# Improving a minibinder against a PepSY-like domain protein, change by change

The target is the beta-lactamase-inhibitor-like PepSY-like domain-containing protein from a Saprospiraceae bacterium.

Target sequence: MINMNSFVKVLSITCFTFITFFSCSKDDGSLFKDCLLPWEDLETISQAEIPKEIVDFTYKTYPETDTLLAAVINFCNNEKRLYIQTEGTPNYDFLLYDSCGILIGKGKEESSSEIVSLLIKSIKEGIGNQAEVYDSFIINFENGTKQYVAEIYFLGDSNRYLFDKDGKIICKLF

Starting binder (65 residues): MIRKFLFRIKGFTIRAIVNPSGYAYLRDPRVLKSPAKRVKLVASDEEDVEEELRKLVKDFIESLK

Predicted starting complex, target first:
């Protein structure tokens, strides 16, 4: 613990950015009690149940959206996220919040041939040669990393899959 | 390549996505796991595609009732 106690003493006035200190100062828990999302996975959440701060931020960020779709999605490895999708324009965007109500990423709909080409090898190898990409998104996380989501039709089913920055499948989201 | 359309008809909102192979995929964007319909389009011309989609969307809406 080379820098824990002595570093804390030297910087006692300033809240420091270590995960523990950051969690304490950032996670006073105001949006979601105990950092737990109170909704069942994949069920649509009415806008009236979403914290006003999140709803207001969504409409400020995407002022042309007509309404929003909200749900809890398990982002692989039981990492639950509050998913806020815009609706009312031909292209959709989404916001991702962690279980404490902190914005962690933004998804932008991007269905260019470049994105499809990045993902297609992994899709054919991991899902099947007849799989079709109907939609895709780039997720820009607040920590600077990127991922992709694609909506894929295969054998009568439509599912969304998460992909890493190199276009490799991470998991099926729903 | 992938083309996206939004139709508002009789209080329904339906999203249509057309892939490069000429298939249309229809869904209700307000439902996370909406019923979906996949249809091969006859039209290839941009204006004709939207007209064909509008007819397909009307039929799709009837199937949701």
């Amino acid at each position: 613990m080379i820098n824990m106690n002595s570093f804390v003493k030297v910087l006692s006035i300033t809240c420091f950015t270590f995960i523990t200190f950051f969690s304490c100062s950032k996670d006073d828990g105001s949006l979601f009690k105990d950092c737990l999302l109170p909704w069942e996975d994949l069920e649509t959440i009415s806008q009236a149940e979403i914290p006003k701060e999140i709803v207001d931020f969504t409409y400020k960020t995407y002022p042309e959206t007509d309404t929003l779709l909200a749900a809890v999605i398990n982002f692989c490895n039981n990492e639950k996220r509050l998913y806020i999708q815009t609706e009312g324009t031909p292209n959709y965007d989404f916001l991702l919040y962690d279980s404490c109500g902190i914005l962690i990423g933004k998804g932008k709909e991007e269905s260019s041939s470049e994105i499809v080409s990045l993902l297609i090898k992994s899709i054919k190898e991991g899902i099947g040669n007849q799989a079709e990409v109907y939609d895709s998104f780039i997720i820009n996380f607040e920590n600077g990393t990127k991922q992709y989501v694609a909506e894929i039709y295969f054998l009568g089913d439509s599912n969304r899959y998460l992909f890493d920055k190199d276009g490799k499948i991470i998991c099926k989201l729903f | 390549m992938i083309r996206k359309f939004l139709f508002r008809i009789k209080g329904f909102t339906i999203r249509a996505i057309v892939n490069p192979s000429g298939y249309a995929y229809l869904r209700d964007p307000r439902v996370l796991k909406s019923p979906a319909k996949r249809v091969k389009l006859v039209a290839s011309d941009e204006e004709d595609v939207e007209e064909e989609l509008r007819k397909l969307v009307k039929d799709f809406i009837e199937s949701l009732k």

All of the structures and binding outcomes below are computed, not measured, and any of them could be wrong.

## Strands 1 to 3 and the nearby loops

The first variant, T13A + R15S + R30Y, was built on the starting design, which serves as the template until something beats it. T13 had no steady contact with the target. R15 made salt bridges with the target's E109 and D135, packed against Y92, and hydrogen-bonded through its side chain to the backbone of P90. R30 only grazed D66, T67, L69 and E87.

Variant T13A + R15S + R30Y -> predicted affinity loss, and a large one. The model did not settle on a placement for this binder, so there are no new contacts to read. Serine is short and uncharged, so losing R15's charge opposite two acids is a likely contributor, though three changes came together.

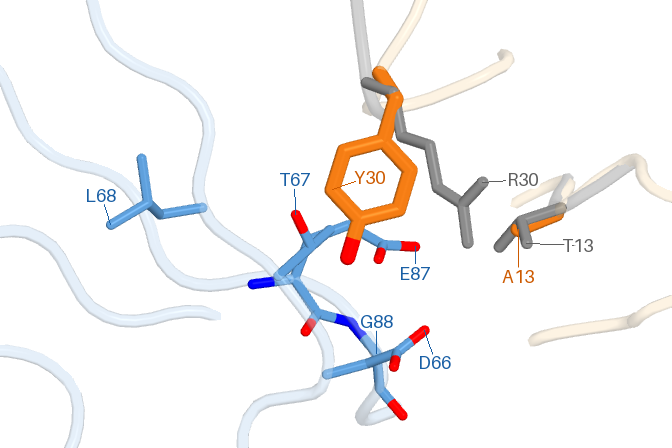
Close-up of T13A and R30Y, with the variant laid onto the template's pose: old side chains gray, new ones orange, and target residues D66, T67, L68, E87 and G88 blue. These views use one predicted model apiece and draw its polar contacts as dashes; a bond that most other predictions lack is treated as absent in the text.

Next came R8K + R27H + K33R. In the template, R8 paired with the target's D66 and hydrogen-bonded to the backbone of G88, R27 sat close to the target's R160 with the same charge, and K33 packed against F174.

Introduced into this binder, R8K + R27H + K33R is predicted to be an improvement for binding. K8 kept the salt bridge with D66 but lost the bond to G88, H27 packed on Y134, and R33 still covered F174. One plausible reason is relief of the repulsion at R160, since histidine is mostly uncharged at neutral pH. The trio can't be split, so no single change gets the credit. All three carried forward into the template.

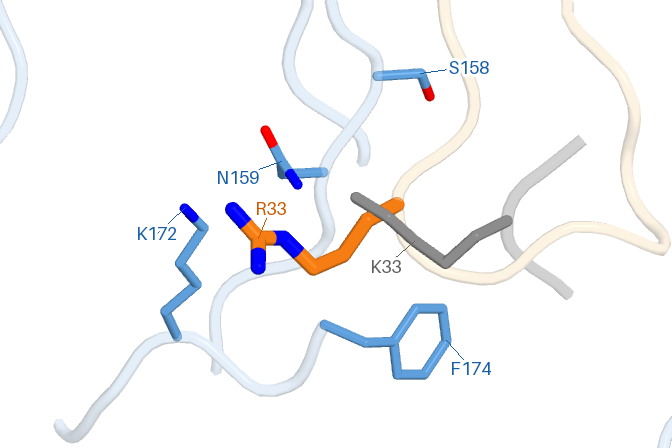
Close-up of K33R with target residues S158, N159, K172 and F174.

## Strand 4, R15 and the loop at position 29

R30K + K37F + R38Q was tried on the new template. There, R30 made a salt bridge with the target's E87, K37 just brushed Y153, and R38 made a salt bridge with E132 while packing on E132 and Y153.

What happens to binding with R30K + K37F + R38Q is that it goes down, by a large predicted margin. K30 kept only a hydrogen bond from its own backbone to the target's T44, and F37 found no steady partner. Q38 hydrogen-bonded to Y134 and packed on Y134 and Y153, but a neutral glutamine can't replace a salt bridge with E132. That probably hurt, along with the loss of the E87 pairing.

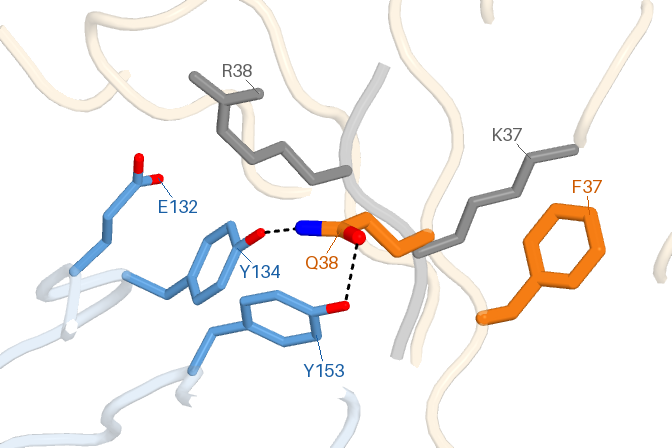
Close-up of K37F and R38Q with target residues E132, Y134 and Y153.

R15K was a single change, so it is easier to read. R15 was still doing its original job: salt bridges with the target's E109 and D135, packing on Y92, and a side-chain hydrogen bond to the backbone of P90.

For binding to the target, R15K was inconsequential as far as the model can tell. K15 kept both salt bridges and the bond to P90, and gave up the packing on Y92. The likely reading is that positive charge matters more here than the exact shape of the side chain. The template stayed as it was, with R15.

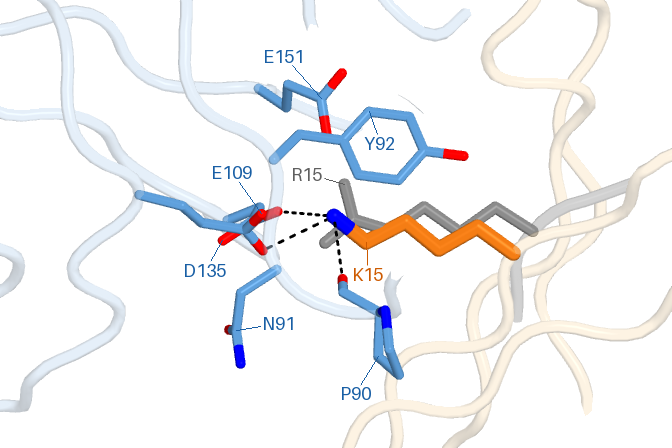
Close-up of R15K with target residues P90, N91, Y92, E109, D135 and E151.

P29Q was another single change. P29 contributed one hydrogen bond, from its own backbone to the target's Q85.

The P29Q variant should bind the target more tightly than the running best, according to the prediction. Q29 packed on the target's E87, and its side chain hydrogen-bonded to the backbone of G88 and T89. Nearby, the binder's L32 gained contact with L69, A71 and Y83. There were costs: R30 lost its salt bridge with E87, and H27 its packing on Y134. Glutamine has a polar side chain that can hydrogen-bond and proline doesn't, which probably explains the gain. Q29 joined the template.

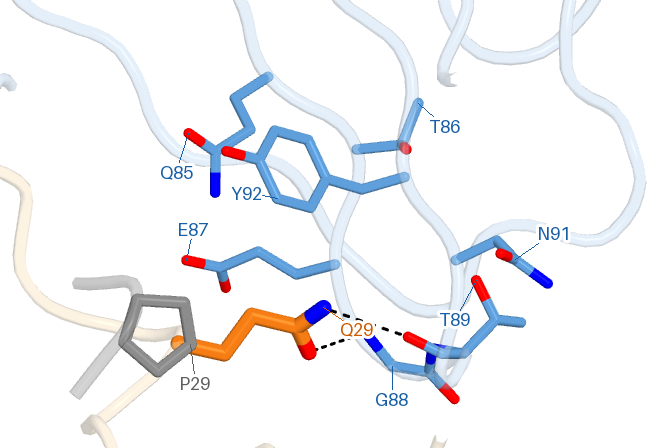
Close-up of P29Q with target residues Q85, T86, E87, G88, T89, N91 and Y92.

## L6, the loop at 31 to 36, and strand 4

L6M + R33G + A36Y touched three separate spots. L6 packed on the target's G88, T89 and P90, R33 on L42 and F174, and A36 on Y153.

Effect on affinity, L6M + R33G + A36Y: detrimental, with a large predicted drop. M6 held the same three neighbors, and Y36 actually gained contacts, packing on Y153, D157 and S158 and hydrogen-bonding to the backbone of G156 and D157. G33 was left just grazing F174. Glycine has no side chain to cover L42 and F174, so that is a reasonable suspect, but it isn't isolated.

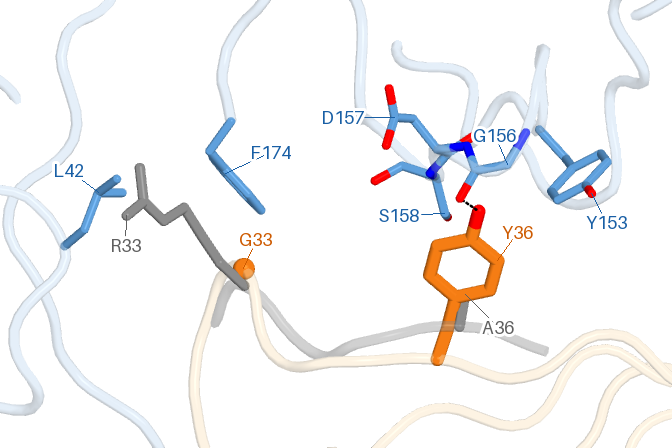
Close-up of R33G and A36Y with target residues L42, Y153, G156, D157, S158 and F174.

L6V + V31Y + K37Y started from the same template. L6 was packing on G88, T89 and P90, V31 was only skimming the target's L69, and K37 had no steady contact.

Variant L6V + V31Y + K37Y -> predicted affinity loss, plain but not among the largest. V6 packed on the same three residues, Y31 made slight contact with T44 and L69, and Y37 still touched nothing steadily. The contacts don't explain the drop. Valine is smaller than leucine and may fill the spot less well, but that's a guess.

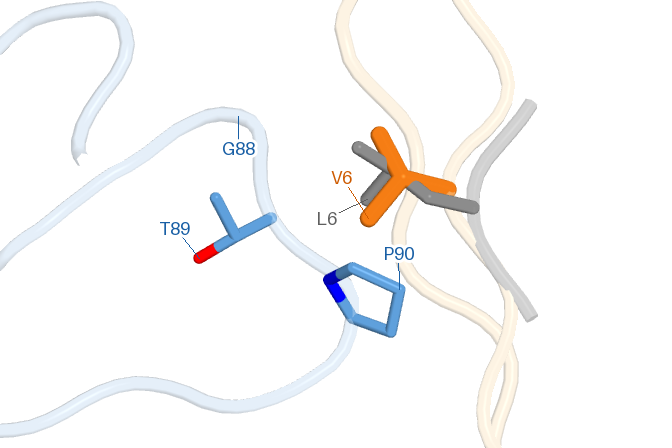
Close-up of L6V with target residues G88, T89 and P90.

## The acidic patch and positions 25 and 36

K4L + R15N + R30L hit two positively charged residues at once. K4 made salt bridges with the target's E109 and D135, hydrogen-bonded to N91 and S111, and packed on P90 and E109. R15 made salt bridges with E109, D135 and E151, besides its contacts with P90 and Y92. R30 merely skimmed L69 and E87.

Introduced into this binder, K4L + R15N + R30L is predicted to be a serious setback for binding. No dependable placement came out of the model, so the new side chains can't be assigned contacts. The probable reason is that leucine and asparagine leave the target's acids without their positive partners.

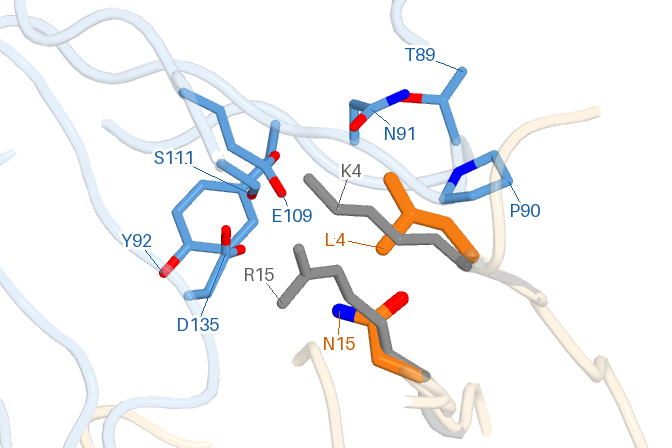
Close-up of K4L and R15N, with the variant laid onto the template's pose, and target residues T89, P90, N91, Y92, E109, S111 and D135.

I2M + Y25F + R30Q came next. I2 lightly touched the target's S111. Y25 hydrogen-bonded to E132 and packed on Y134 and Y153. R30 was still only skimming L69 and E87.

What happens to binding with I2M + Y25F + R30Q is that it goes up, on the model's account. M2 packed on both S111 and Y134, F25 lost the hydrogen bond but packed on E132, Y134 and Y153, and Q30 touched the same residues as lightly as before. Extra nonpolar packing around Y134 is the likely gain, though the three changes weren't separated. All three went into the template.

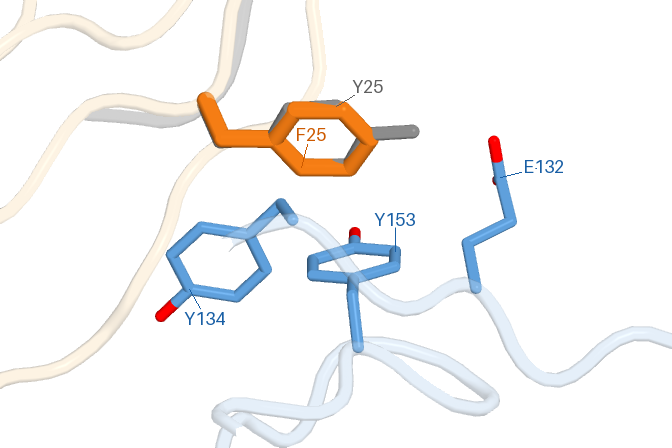
Close-up of Y25F with target residues E132, Y134 and Y153.

I17T + Y23H + A36P followed. I17 packed on the target's Y134 and D135, Y23 had no steady contact, and A36 lay lightly against Y134, Y153 and S158.

For binding to the target, I17T + Y23H + A36P was harmful, by a plain predicted margin. T17 swapped its packing for a hydrogen bond to the backbone of Y134, H23 touched nothing steadily, and P36 packed more firmly on its three neighbors. Threonine is smaller and more polar than isoleucine, which may have cost some packing, but the trio alone can't say which change mattered.

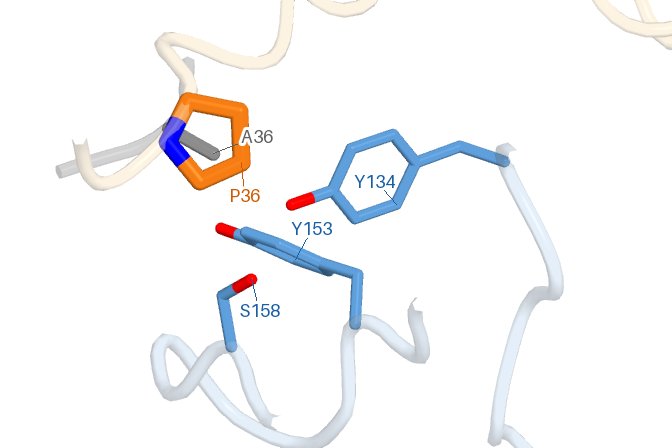
Close-up of A36P with target residues Y134, Y153 and S158.

K4E + F25P + A36D reversed the charge at position 4. K4 held its salt bridges with E109 and D135 and its bonds to N91 and S111, F25 packed on E132, Y134 and Y153, and A36 made its usual light contacts.

The K4E + F25P + A36D variant should bind the target far less tightly than the running best, if the prediction holds. Its docked position was too uncertain to read. Glutamate facing the target's E109 and D135 would put like charges together, a likely source of trouble, though the other two changes may share the blame.

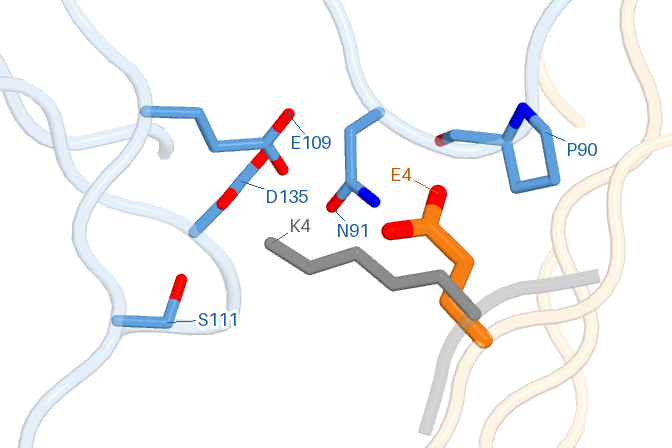
Close-up of K4E, with the variant laid onto the template's pose, and target residues P90, N91, E109, S111 and D135.

## K4, R15 and R38 in combination

K4I + R15Y + R38M replaced three positively charged residues. K4 and R15 both paired with the target's E109 and D135, and R38 paired with E132 while packing on Y153.

Effect on affinity, K4I + R15Y + R38M: detrimental, with a large predicted loss. I4 only grazed P90, N91 and E109. Y15 kept its hydrogen bond to the P90 backbone and its packing on P90 and Y92, and M38 still packed on Y153. What vanished was every salt bridge at these positions, which is the most likely reason.

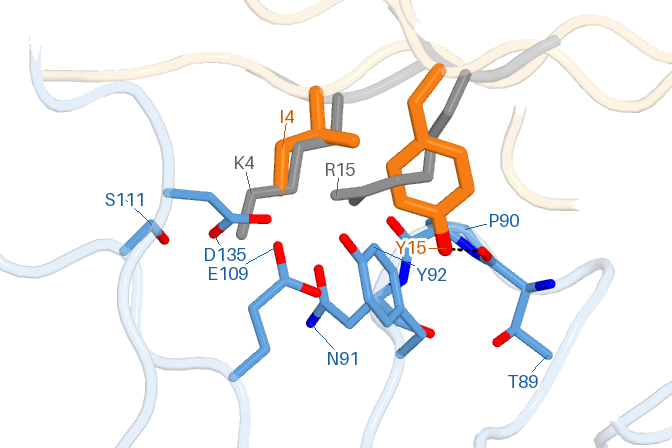
Close-up of K4I and R15Y with target residues T89, P90, N91, Y92, E109, S111 and D135.

L6H + R15A + R38N left K4 in place. L6 packed on the target's G88, T89 and P90, R15 paired with E109 and D135, and R38 paired with E132.

Variant L6H + R15A + R38N -> predicted affinity loss, again large. H6 packed on the same three residues, A15 barely met Y92, and N38 hydrogen-bonded to Y134 and packed on Y153. A few new contacts appeared, including H27 and Q29 on the target's Y92, without rescuing the result. Alanine and asparagine carry no charge, so the lost salt bridges are again the likeliest cause.

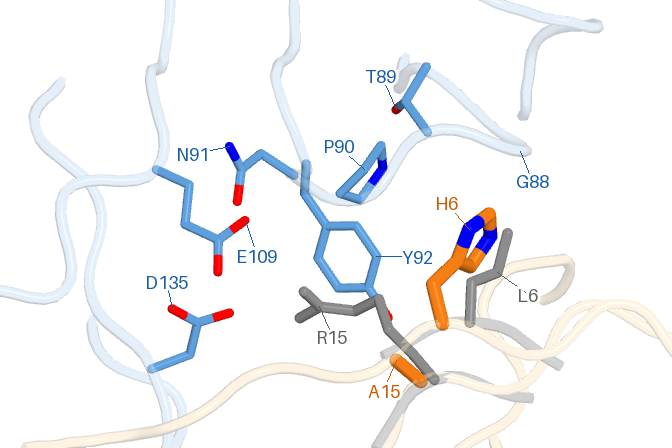
Close-up of L6H and R15A with target residues G88, T89, P90, N91, Y92, E109 and D135.

A36P was then tested alone. As before, A36 lay lightly against the target's Y134, Y153 and S158.

Introduced into this binder, A36P is predicted to be a setback for binding, of plain size. P36 packed on all three of those residues, so the contacts don't explain the loss. Proline stiffens the backbone, which may not suit this loop. This also suggests that proline contributed to the loss seen with I17T + Y23H + A36P.

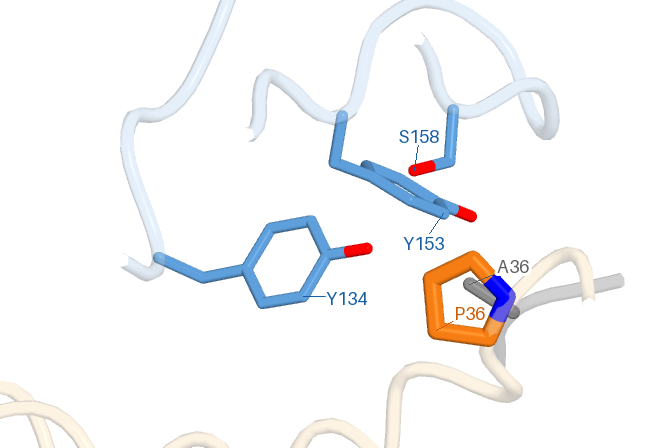
Close-up of A36P as a single change with target residues Y134, Y153 and S158.

## Strands 1 and 3, and the loop from 29 to 32

L6K + K8M + F25Y combined two strand 1 changes with a return to tyrosine at 25. L6 packed on G88, T89 and P90, K8 made a salt bridge with the target's D66, and F25 packed on E132, Y134 and Y153.

What happens to binding with L6K + K8M + F25Y is that it goes down sharply in the prediction. K6 hydrogen-bonded to the backbone of G88 but lost P90, and M8 had no steady contact. Y25 kept F25's packing and added a hydrogen bond to E132. Uncharged methionine can't pair with D66, so that loss is a fair suspect.

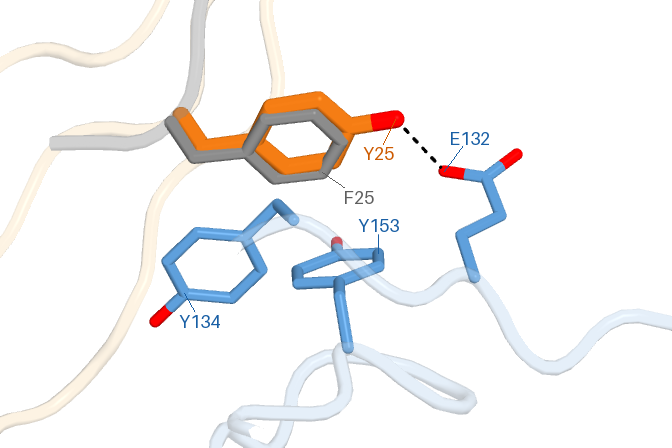
Close-up of F25Y with target residues E132, Y134 and Y153.

K4F + R15T + F25N went back to the acidic patch. K4 and R15 both paired with the target's E109 and D135, and F25 packed on E132, Y134 and Y153.

For binding to the target, K4F + R15T + F25N was harmful, with a large predicted drop. The model gave no trustworthy placement to inspect. Two positive charges facing acids were gone, which is probably a major part of it.

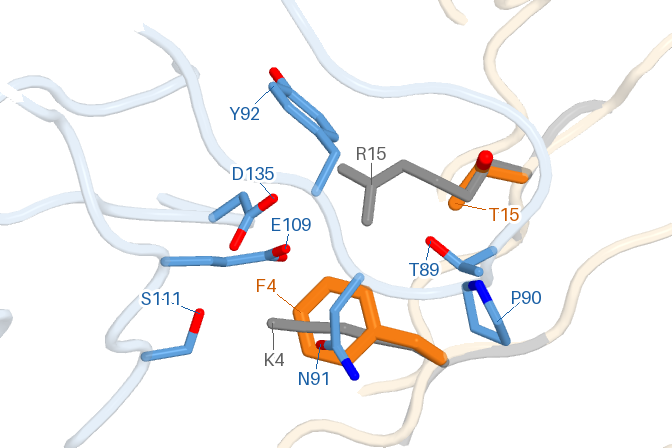
Close-up of K4F and R15T, with the variant laid onto the template's pose, and target residues T89, P90, N91, Y92, E109, S111 and D135.

F5K + Q29L + L32V moved to the loop. F5 only brushed the target's P90. Q29 packed on E87 and hydrogen-bonded to the backbone of G88 and T89. L32 sat among L42, L69, A71, Y83 and F174.

The F5K + Q29L + L32V variant should bind the target much less tightly than the running best, by the model's estimate. K5 and V32 had no steady contact, and L29 only skimmed L69 and E87. Leucine at 29 can't make the side-chain hydrogen bonds, and the smaller valine lost the greasy pocket, so both probably hurt.

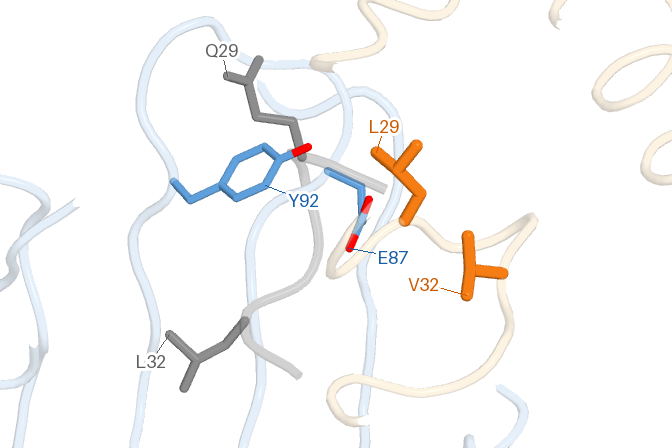
Close-up of Q29L and L32V, with the old binder laid onto the new pose, and target residues E87 and Y92.

F25H + Q30K + V31L was next. F25 packed on the target's E132, Y134 and Y153, Q30 skimmed L69 and E87, and V31 skimmed L69.

Effect on affinity, F25H + Q30K + V31L: detrimental, with a plain predicted loss. H25 still packed on Y134 and Y153 and hydrogen-bonded to S158, but no longer packed on E132. K30 and L31 touched what their predecessors had, just as lightly, while M2 lost S111 and Y134. Histidine is more polar than phenylalanine, which may suit this greasy spot less.

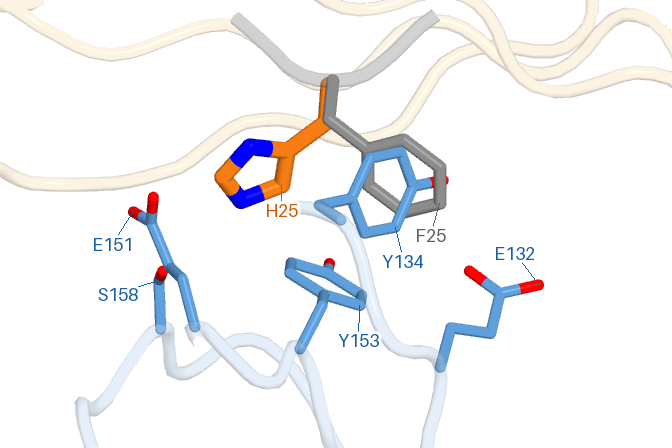
Close-up of F25H with target residues E132, Y134, E151, Y153 and S158.

I17F + Q29R + L32E returned to positions 29 and 32. I17 packed on the target's Y134 and D135, Q29 held E87, G88 and T89, and L32 filled its pocket of L42, L69, A71, Y83 and F174.

Variant I17F + Q29R + L32E -> predicted affinity loss, a large one. F17 packed just as I17 had. R29 only grazed L69, Q85, E87 and Y92, and E32 only grazed L42. A charged glutamate is a poor match for a mostly nonpolar pocket, which is the likeliest problem.

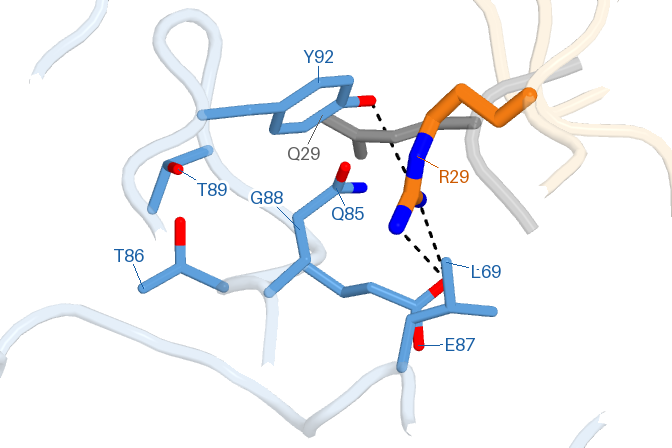
Close-up of Q29R with target residues L69, Q85, T86, E87, G88, T89 and Y92.

The best design overall is therefore the template after I2M + Y25F + R30Q, which also carries R8K, R27H, K33R and P29Q. It is predicted to bind far better than the starting design.

Final binder: MMRKFLFKIKGFTIRAIVNPSGYAFLHDQQVLRSPAKRVKLVASDEEDVEEELRKLVKDFIESLK

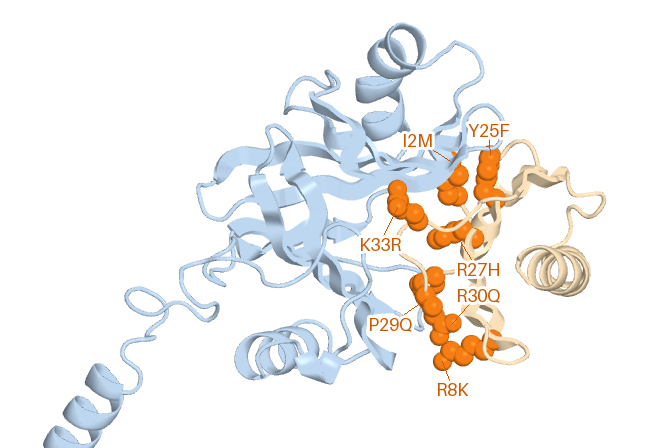
The whole final complex, with the target pale blue, the binder pale orange, and the side chains that differ from the start shown as orange spheres.

## What this target wants from a binder

The predictions favor positive charge facing the target's acids. K4 and R15 serve E109 and D135, K8 serves D66, and R38 serves E132. At position 15, lysine did about as well as arginine on its own. Every uncharged replacement at 4, 15 or 38 came in a variant that lost heavily, as did glutamate at 4 and methionine at 8. Those changes always had company, so the pattern is suggestive, not proven.

Position 32 appears to want a leucine in the pocket formed by L42, L69, A71, Y83 and F174. Valine and glutamate there both lost contact, again in combinations. R33 adds cover over L42 and F174. Position 29 favors glutamine, whose side chain reaches the backbone of G88 and T89. The gain over proline was isolated, while the losses with leucine and arginine were not.

Around Y134 and Y153, a flat aromatic at 25 looks best, with phenylalanine tentatively ahead of tyrosine. M2 and I17 add nonpolar packing on Y134. L6 is worth keeping against G88, T89 and P90, although none of its replacements was tested alone.

The things to avoid are removing positive charge near E109, D135 and E132, putting negative charge at position 4, placing a small or charged residue at 32, and using proline at 36, where even the single change was predicted to cost affinity. More contacts didn't always mean a better prediction, so a new contact is no substitute for the ones already carrying the interface.